# Reshaping a nanobody surface against an FMN-binding domain protein

The target is an FMN-binding domain-containing protein from Erysipelotrichales.

Target sequence: MKKLMLFAMAILLCGCSGNTKKEETKKTVYKDGTYTTTATGYGGEFQVETTIKNDKVVDIVVKEHNETPSIGGVAMEQMIEKMKTENKYDVDTISGATKTSQALKDAVKNAYEKAKNTTE

Starting nanobody, numbered sequentially along the chain: QVQLQESGGGLVQAGGSLRLSCATSTHISSFLAMAWFRQAPGKEREFVAVLLIHVRSTDYANSVKNRFTISRDNAKNTVYLQMNSLKPEDTAVYYCAASTKPYSYSDPEEYDNWGQGTQVTVSS

Here is the predicted structure of the unmutated complex.
Amino acid sequence: MKKLMLFAMAILLCGCSGNTKKEETKKTVYKDGTYTTTATGYGGEFQVETTIKNDKVVDIVVKEHNETPSIGGVAMEQMIEKMKTENKYDVDTISGATKTSQALKDAVKNAYEKAKNTTE
Amino acid sequence: QVQLQESGGGLVQAGGSLRLSCATSTHISSFLAMAWFRQAPGKEREFVAVLLIHVRSTDYANSVKNRFTISRDNAKNTVYLQMNSLKPEDTAVYYCAASTKPYSYSDPEEYDNWGQGTQVTVSS
């Protein structure tokens, strides 16, 4: 199985002085945060920042890459739109940019794994 | 409806510089591409530069490469076009455009949001 990591959620847990009653907290699968992962596409290694809020992918940004804008770049933009809209990493790869498409999927998948709560 | 508003156009002598701005009414991240196009009288709108929003890639028409730079300021929801070493043939109305489907980002038909345009005139 995949290893699970305790995420840095404890810093925000100091709400004991808040005006909180005996209200159940919202259960989530993923911890809110921005997770940096890497992948290797046709143009080499690149970094992906995936932002998760309330179990939803609200943003994905690719940094430091050498992908061809009109091929790998466009493919990644299209996939990012689908990942955000469908709220999952496992979207179809883009014809003509299969290696870069798969690298982006892997990077976002790894961000989801970093974000998982360890209480499963 | 998304609003795009260009500014920064004007009259400049050849060799000079201008910086165009395109402010949007929404977060830039709601688009997949933002681009500049230009249109001289009697000509079709032609591609100038594009910024792929999430992958942060840029591309340029060959005629402006190494002279023009597209950039962004997320806090201001603004995209810029820095135009250096301007030539009389750069004279045109410059349009900002935004797309949520950048299959072919040099094709104006791919863009569903357009600004009103700003005039750039380069004199000899």

All structures and binding effects described here are computed estimates, not measurements, and would need to be confirmed by experiment.

## 1. His54Phe in CDR2

The first variant carried the mutation His54Phe. Its predicted affinity was lower, so the starting nanobody remained the working design. His54 had used its side chain to hydrogen-bond with the target's Glu77 and Lys84, while also packing against Glu77 and Ile80. Phe54 kept the packing and the backbone hydrogen bonds to Val62 and Glu77, but lost the side-chain ones. Nearby, the binder's Leu52 lost its contacts with Pro69 and Glu77. The likely reason is that a nonpolar ring cannot replace histidine's hydrogen bonds.

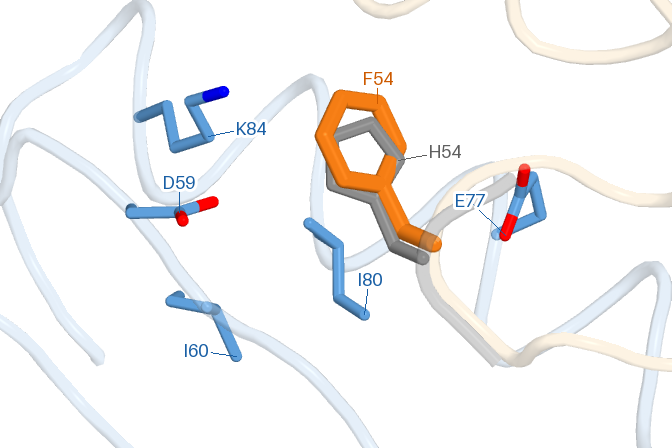
His54Phe, with the old side chain in gray, the new one in orange and the target's residues, including Glu77, Ile80 and Lys84, in blue. In every panel, a dashed line is a polar contact in that particular model; the discussion ignores those that don't recur across predictions.

## 2. His54Lys in CDR2

The same position was then changed by His54Lys. The modelled interaction became much weaker, and the variant was set aside. Lys54 formed a salt bridge with the target's Asp59 and kept the backbone hydrogen bonds, but the histidine side chain's hydrogen bonds to Glu77 and Lys84 were gone. The binder's Ser57 also lost its hydrogen bond to His65 and its packing on Pro69. Repulsion between the new lysine and the target's Lys84, now close together, may have outweighed the salt bridge.

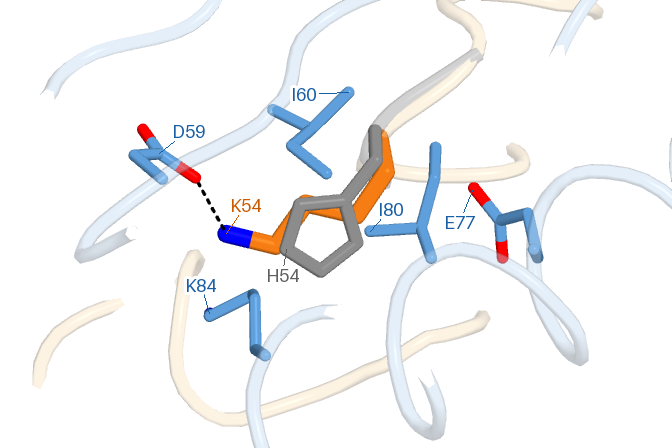
His54Lys beside the target's Asp59, Glu77 and Lys84.

## 3. Leu52Pro in CDR2

This variant tested Leu52Pro. By the model it was far less likely to bind, and the working design stayed as it was. Leu52 had rested against the target's Pro69, Gly73, Val74 and Glu77, a largely nonpolar patch. With proline the model could not place the interface confidently, so there are no reliable new contacts to compare. One possible cause is proline's rigid backbone, which may not suit the shape of this loop.

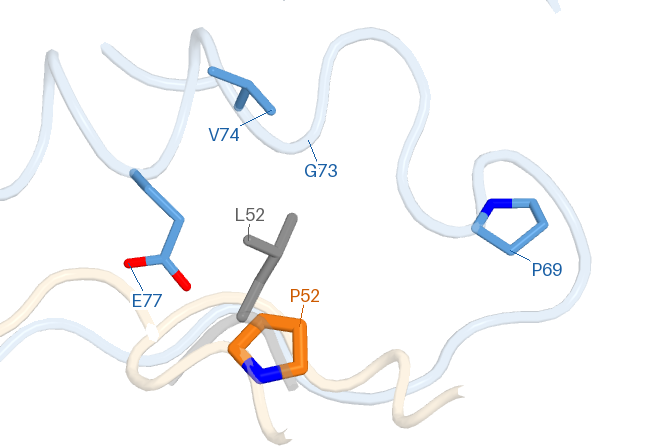
Leu52Pro near the target's Pro69, Gly73, Val74 and Glu77.

## 4. Pro102Leu in CDR3

Next came Pro102Leu. Predicted binding was improved, and this variant became the working design. Pro102 had made only marginal contact with the target's Val74 and Gln78. Leu102 packed against Val74 and Glu77, and its backbone formed a hydrogen bond to Gln78. Leucine's larger, flexible nonpolar side chain probably filled space beside Val74 that proline had left poorly used.

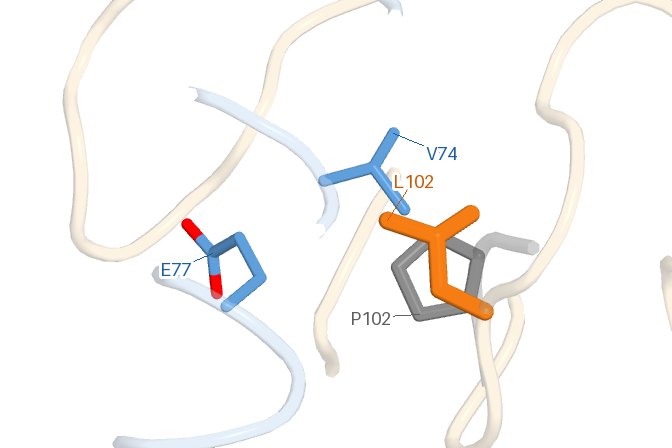
Pro102Leu facing the target's Val74 and Glu77.

## 5. Asp59Leu in CDR2

Here the mutation was Asp59Leu, in the binder; the target has an Asp59 of its own. Predicted affinity was lower, and Asp59 was retained. The original aspartate had only grazed the target's Pro69, whereas Leu59 packed on both Pro69 and Ser70. Neighbouring contacts shifted in exchange: Leu52 gained Val74 but lost Pro69 and Glu77, and Tyr105 lost Pro69. The added leucine may have competed with these residues for the same small surface.

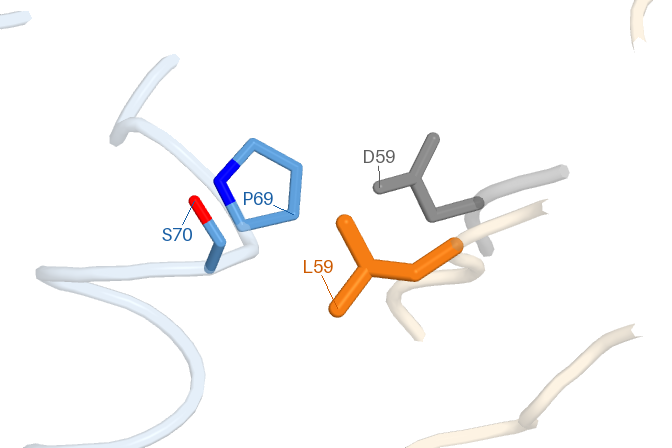
The binder's Asp59Leu near the target's Pro69 and Ser70.

## 6. Tyr105Ser in CDR3

The mutation in this variant was Tyr105Ser. The model made it less likely to bind, so tyrosine stayed. Tyr105 had packed on the target's Pro69, Ser70 and Val74, and its side chain had hydrogen-bonded to the backbone of Ser70. Ser105 made only slight contact with Ser70 and Val74, and the binder's Leu102 no longer packed on Glu77. Serine is probably too small to cover the surface that the tyrosine ring had occupied.

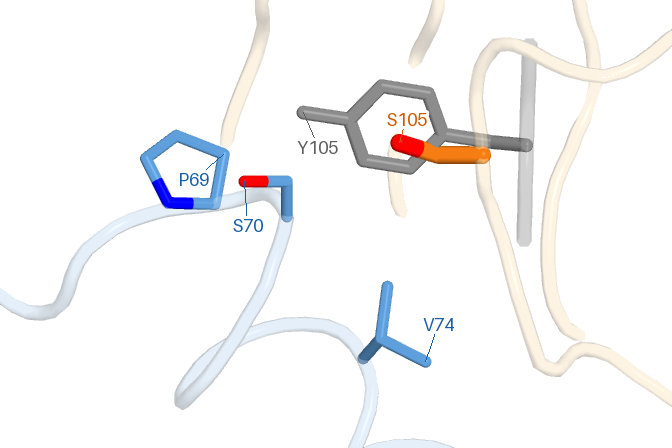
Tyr105Ser near the target's Pro69, Ser70 and Val74.

## 7. Arg56Asp in CDR2

Arg56Asp reversed the charge at position 56. Predicted binding was greatly reduced, and Arg56 was kept. The arginine had packed on the target's Val61 while sitting close to Lys63, which carries the same charge. An aspartate might have been expected to suit Lys63 better, yet the model gave no confident placement for this variant. The contacts therefore do not explain the drop.

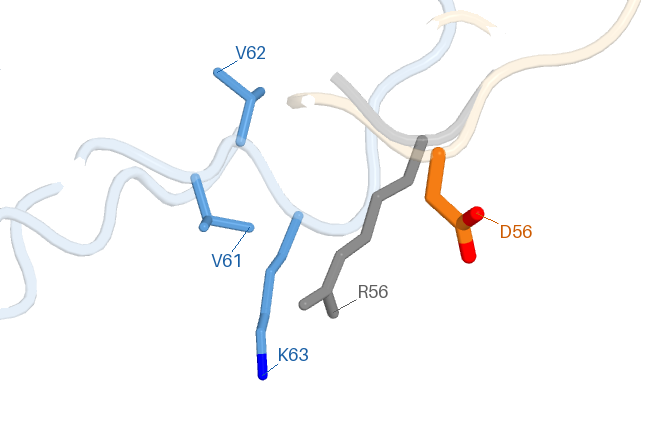
Arg56Asp, laid onto the earlier design's pose, near the target's Val61, Val62 and Lys63.

## 8. Leu102Arg in CDR3

Position 102 was revisited with Leu102Arg. The modelled interaction weakened sharply, and the working design kept its leucine. The backbone hydrogen bond to the target's Gln78 survived, but the side chain's packing on Val74 and Glu77 did not. Leu52 gained contact with Val74, and Tyr103 with Gln78, without making up the difference. A charged side chain is probably a poor substitute for a nonpolar one beside Val74.

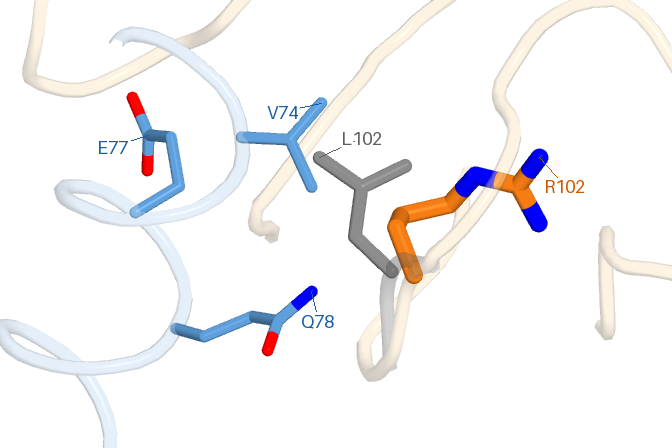
Leu102Arg near the target's Val74, Glu77 and Gln78.

## 9. Leu32Ser in CDR1

This variant introduced Leu32Ser. It was more likely to bind, by the model, and became the new working design. Leu32 had packed against two acidic target residues, Glu77 and Glu81; Ser32 touched only Glu77. Elsewhere, the backbone of the binder's Ser29 gained a hydrogen bond to Lys84, while Leu102 lost its packing on Glu77. A small polar residue probably sits more comfortably than leucine beside these charged glutamates.

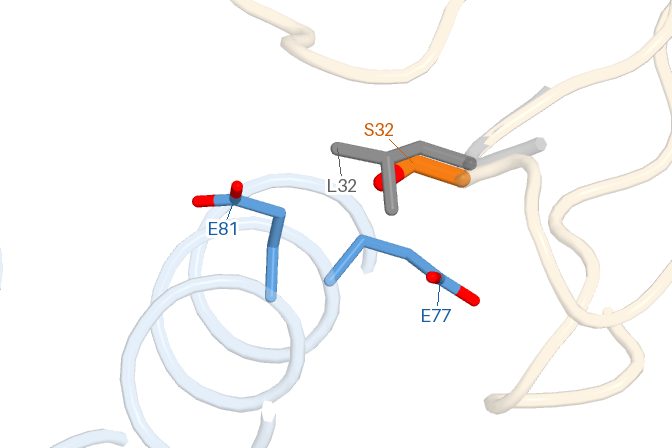
Leu32Ser beside the target's Glu77 and Glu81.

## 10. Ser32Phe in CDR1

Ser32Phe placed an aromatic ring at the same site. Predicted affinity was far lower, and Ser32 remained. The serine's contact with the target's Glu77 was replaced by packing of Phe32 on Glu81. As with the earlier leucine, the likely difficulty is a bulky nonpolar side chain set against acidic residues.

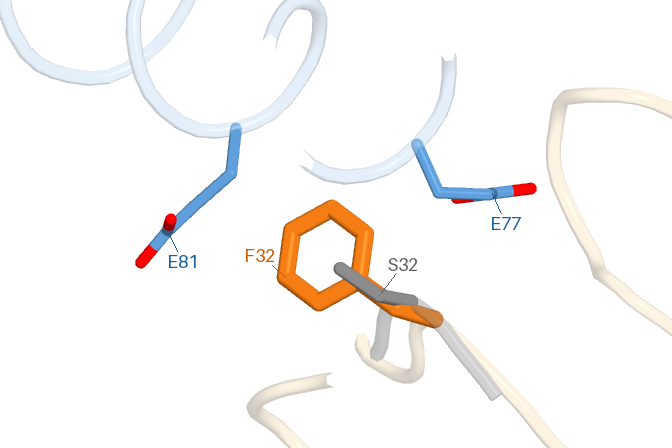
Ser32Phe beside the target's Glu77 and Glu81.

## 11. Arg56Tyr in CDR2

Position 56 was tried again, this time with Arg56Tyr. The modelled interaction grew stronger, and the variant was carried forward as the working design. Arg56 had packed on the target's Val61 with its charge near that of Lys63. Tyr56 packed on both residues. An uncharged aromatic ring can lie against valine and the lysine side chain without repelling the lysine, which probably accounts for the gain.

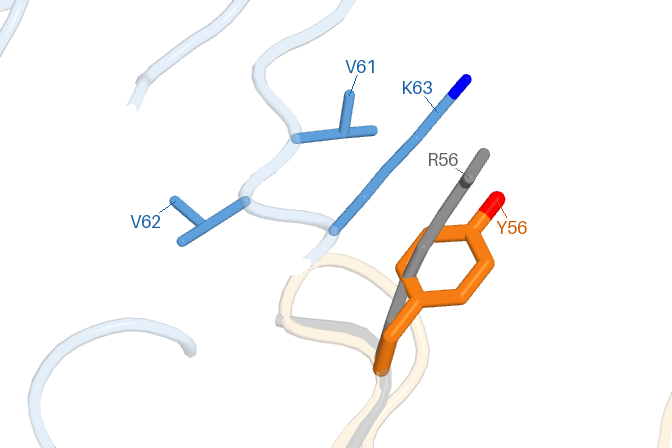
Arg56Tyr near the target's Val61, Val62 and Lys63.

## 12. Leu52Trp in CDR2

The next mutation was Leu52Trp. Predicted binding fell steeply, and leucine was retained. Trp52 still packed on the target's Pro69 and Glu77, and it exchanged Gly73 for Val74. Around it, however, Ile53 lost its backbone hydrogen bond to Glu77, and Tyr105 lost both its packing on Pro69 and its hydrogen bond to Ser70. Leu102 did gain contact with Glu77. Tryptophan was probably too large to fit without disturbing its neighbours.

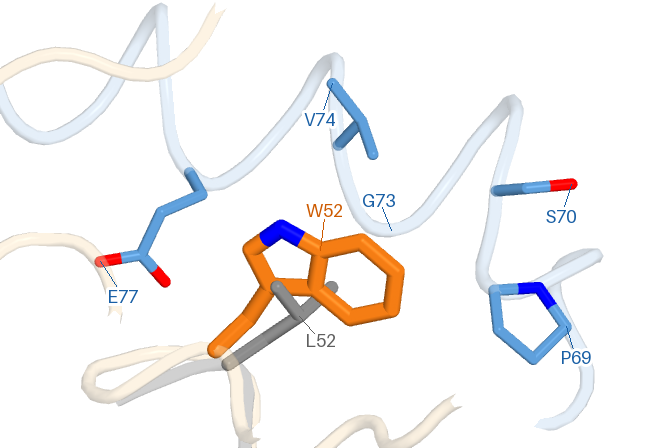
Leu52Trp near the target's Pro69, Ser70, Gly73, Val74 and Glu77.

## 13. Ile53Arg in CDR2

Ile53Arg brought a positive charge into CDR2. By the model, the variant was much less likely to bind, and Ile53 stayed. Arg53 kept the backbone hydrogen bond to the target's Glu77 and added a salt bridge with Asp59, but it also lay close to Lys84. Ser29 lost its hydrogen bond to Lys84, Ser32 its contact with Glu77, and Leu52 its packing on Pro69; Leu102 gained Glu77. Repulsion from Lys84 may have contributed, much as it may have for Lys54.

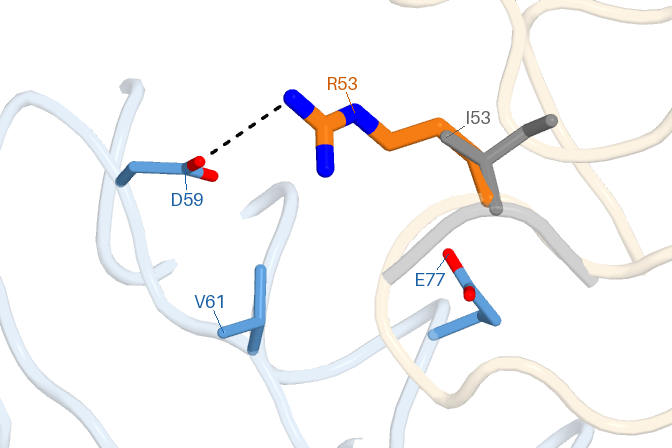
Ile53Arg near the target's Asp59, Val61 and Glu77.

## 14. Tyr56Phe in CDR2

Tyr56Phe removed only a hydroxyl group. Predicted binding was essentially unchanged, and the working design kept its tyrosine. Both rings packed on the target's Val61 and Lys63. The aromatic surface, rather than the hydroxyl, therefore seems to be what matters here.

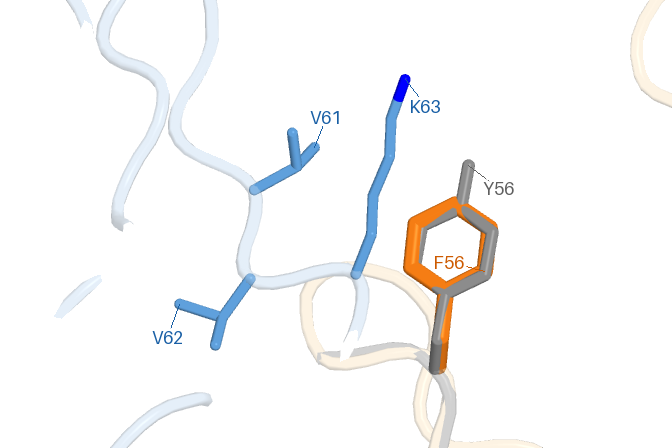
Tyr56Phe near the target's Val61, Val62 and Lys63.

## 15. Lys101Tyr in CDR3

The last variant carried Lys101Tyr. Predicted affinity was about the same, so Lys101 was kept. The lysine had made only marginal contact with the target's Glu81, while Tyr101 packed on Gln78. The contacts do not show why this extra packing brought no benefit.

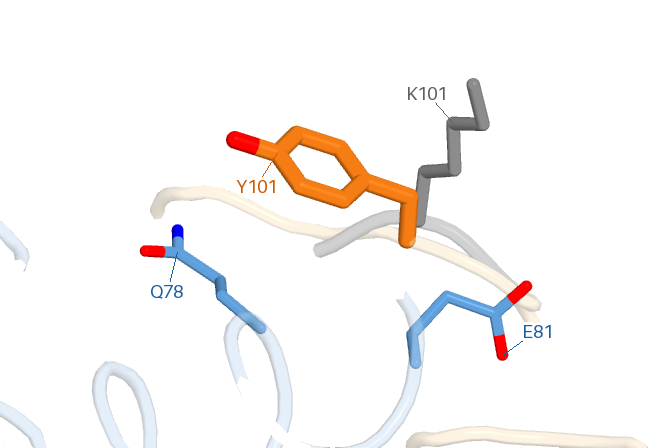
Lys101Tyr near the target's Gln78 and Glu81.

## The final design

The best design combined Pro102Leu, Leu32Ser and Arg56Tyr. Its predicted binding was far better than that of the starting nanobody, and the model placed its interface with confidence.

Final nanobody: QVQLQESGGGLVQAGGSLRLSCATSTHISSFSAMAWFRQAPGKEREFVAVLLIHVYSTDYANSVKNRFTISRDNAKNTVYLQMNSLKPEDTAVYYCAASTKLYSYSDPEEYDNWGQGTQVTVSS

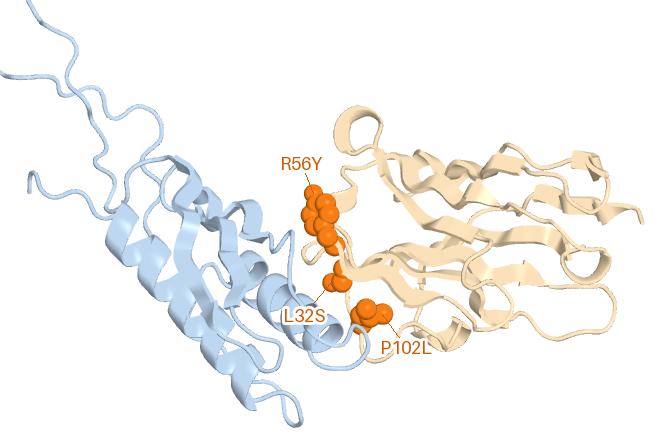
The whole complex, with the target in pale blue, the binder in pale orange and the side chains changed from the start shown as orange spheres.

## What this target wants from a binder

The predictions favor a nonpolar centre with polar contacts around it. Leucine suits position 52, where it meets Pro69, Gly73 and Glu77; proline and tryptophan were both strongly disfavored. Leucine also suits position 102, beside Val74, better than proline and much better than arginine. Tyr105 should stay large enough to cover Pro69, Ser70 and Val74.

Near the target's charged residues, the details matter more. His54 can hydrogen-bond with both Glu77 and Lys84, which neither phenylalanine nor lysine reproduced. Position 32, facing Glu77 and Glu81, favors small, polar serine over leucine or phenylalanine. Position 56 favors an uncharged aromatic ring against Val61 and Lys63, with or without a hydroxyl.

New positive charge near Lys84 is best avoided: at positions 53 and 54 it came with large predicted losses, even where a salt bridge to the target's Asp59 formed. Added contact is no guarantee either, since leucine at position 59 gained packing while its neighbours lost theirs. Position 101 appears tolerant, at least of lysine and tyrosine.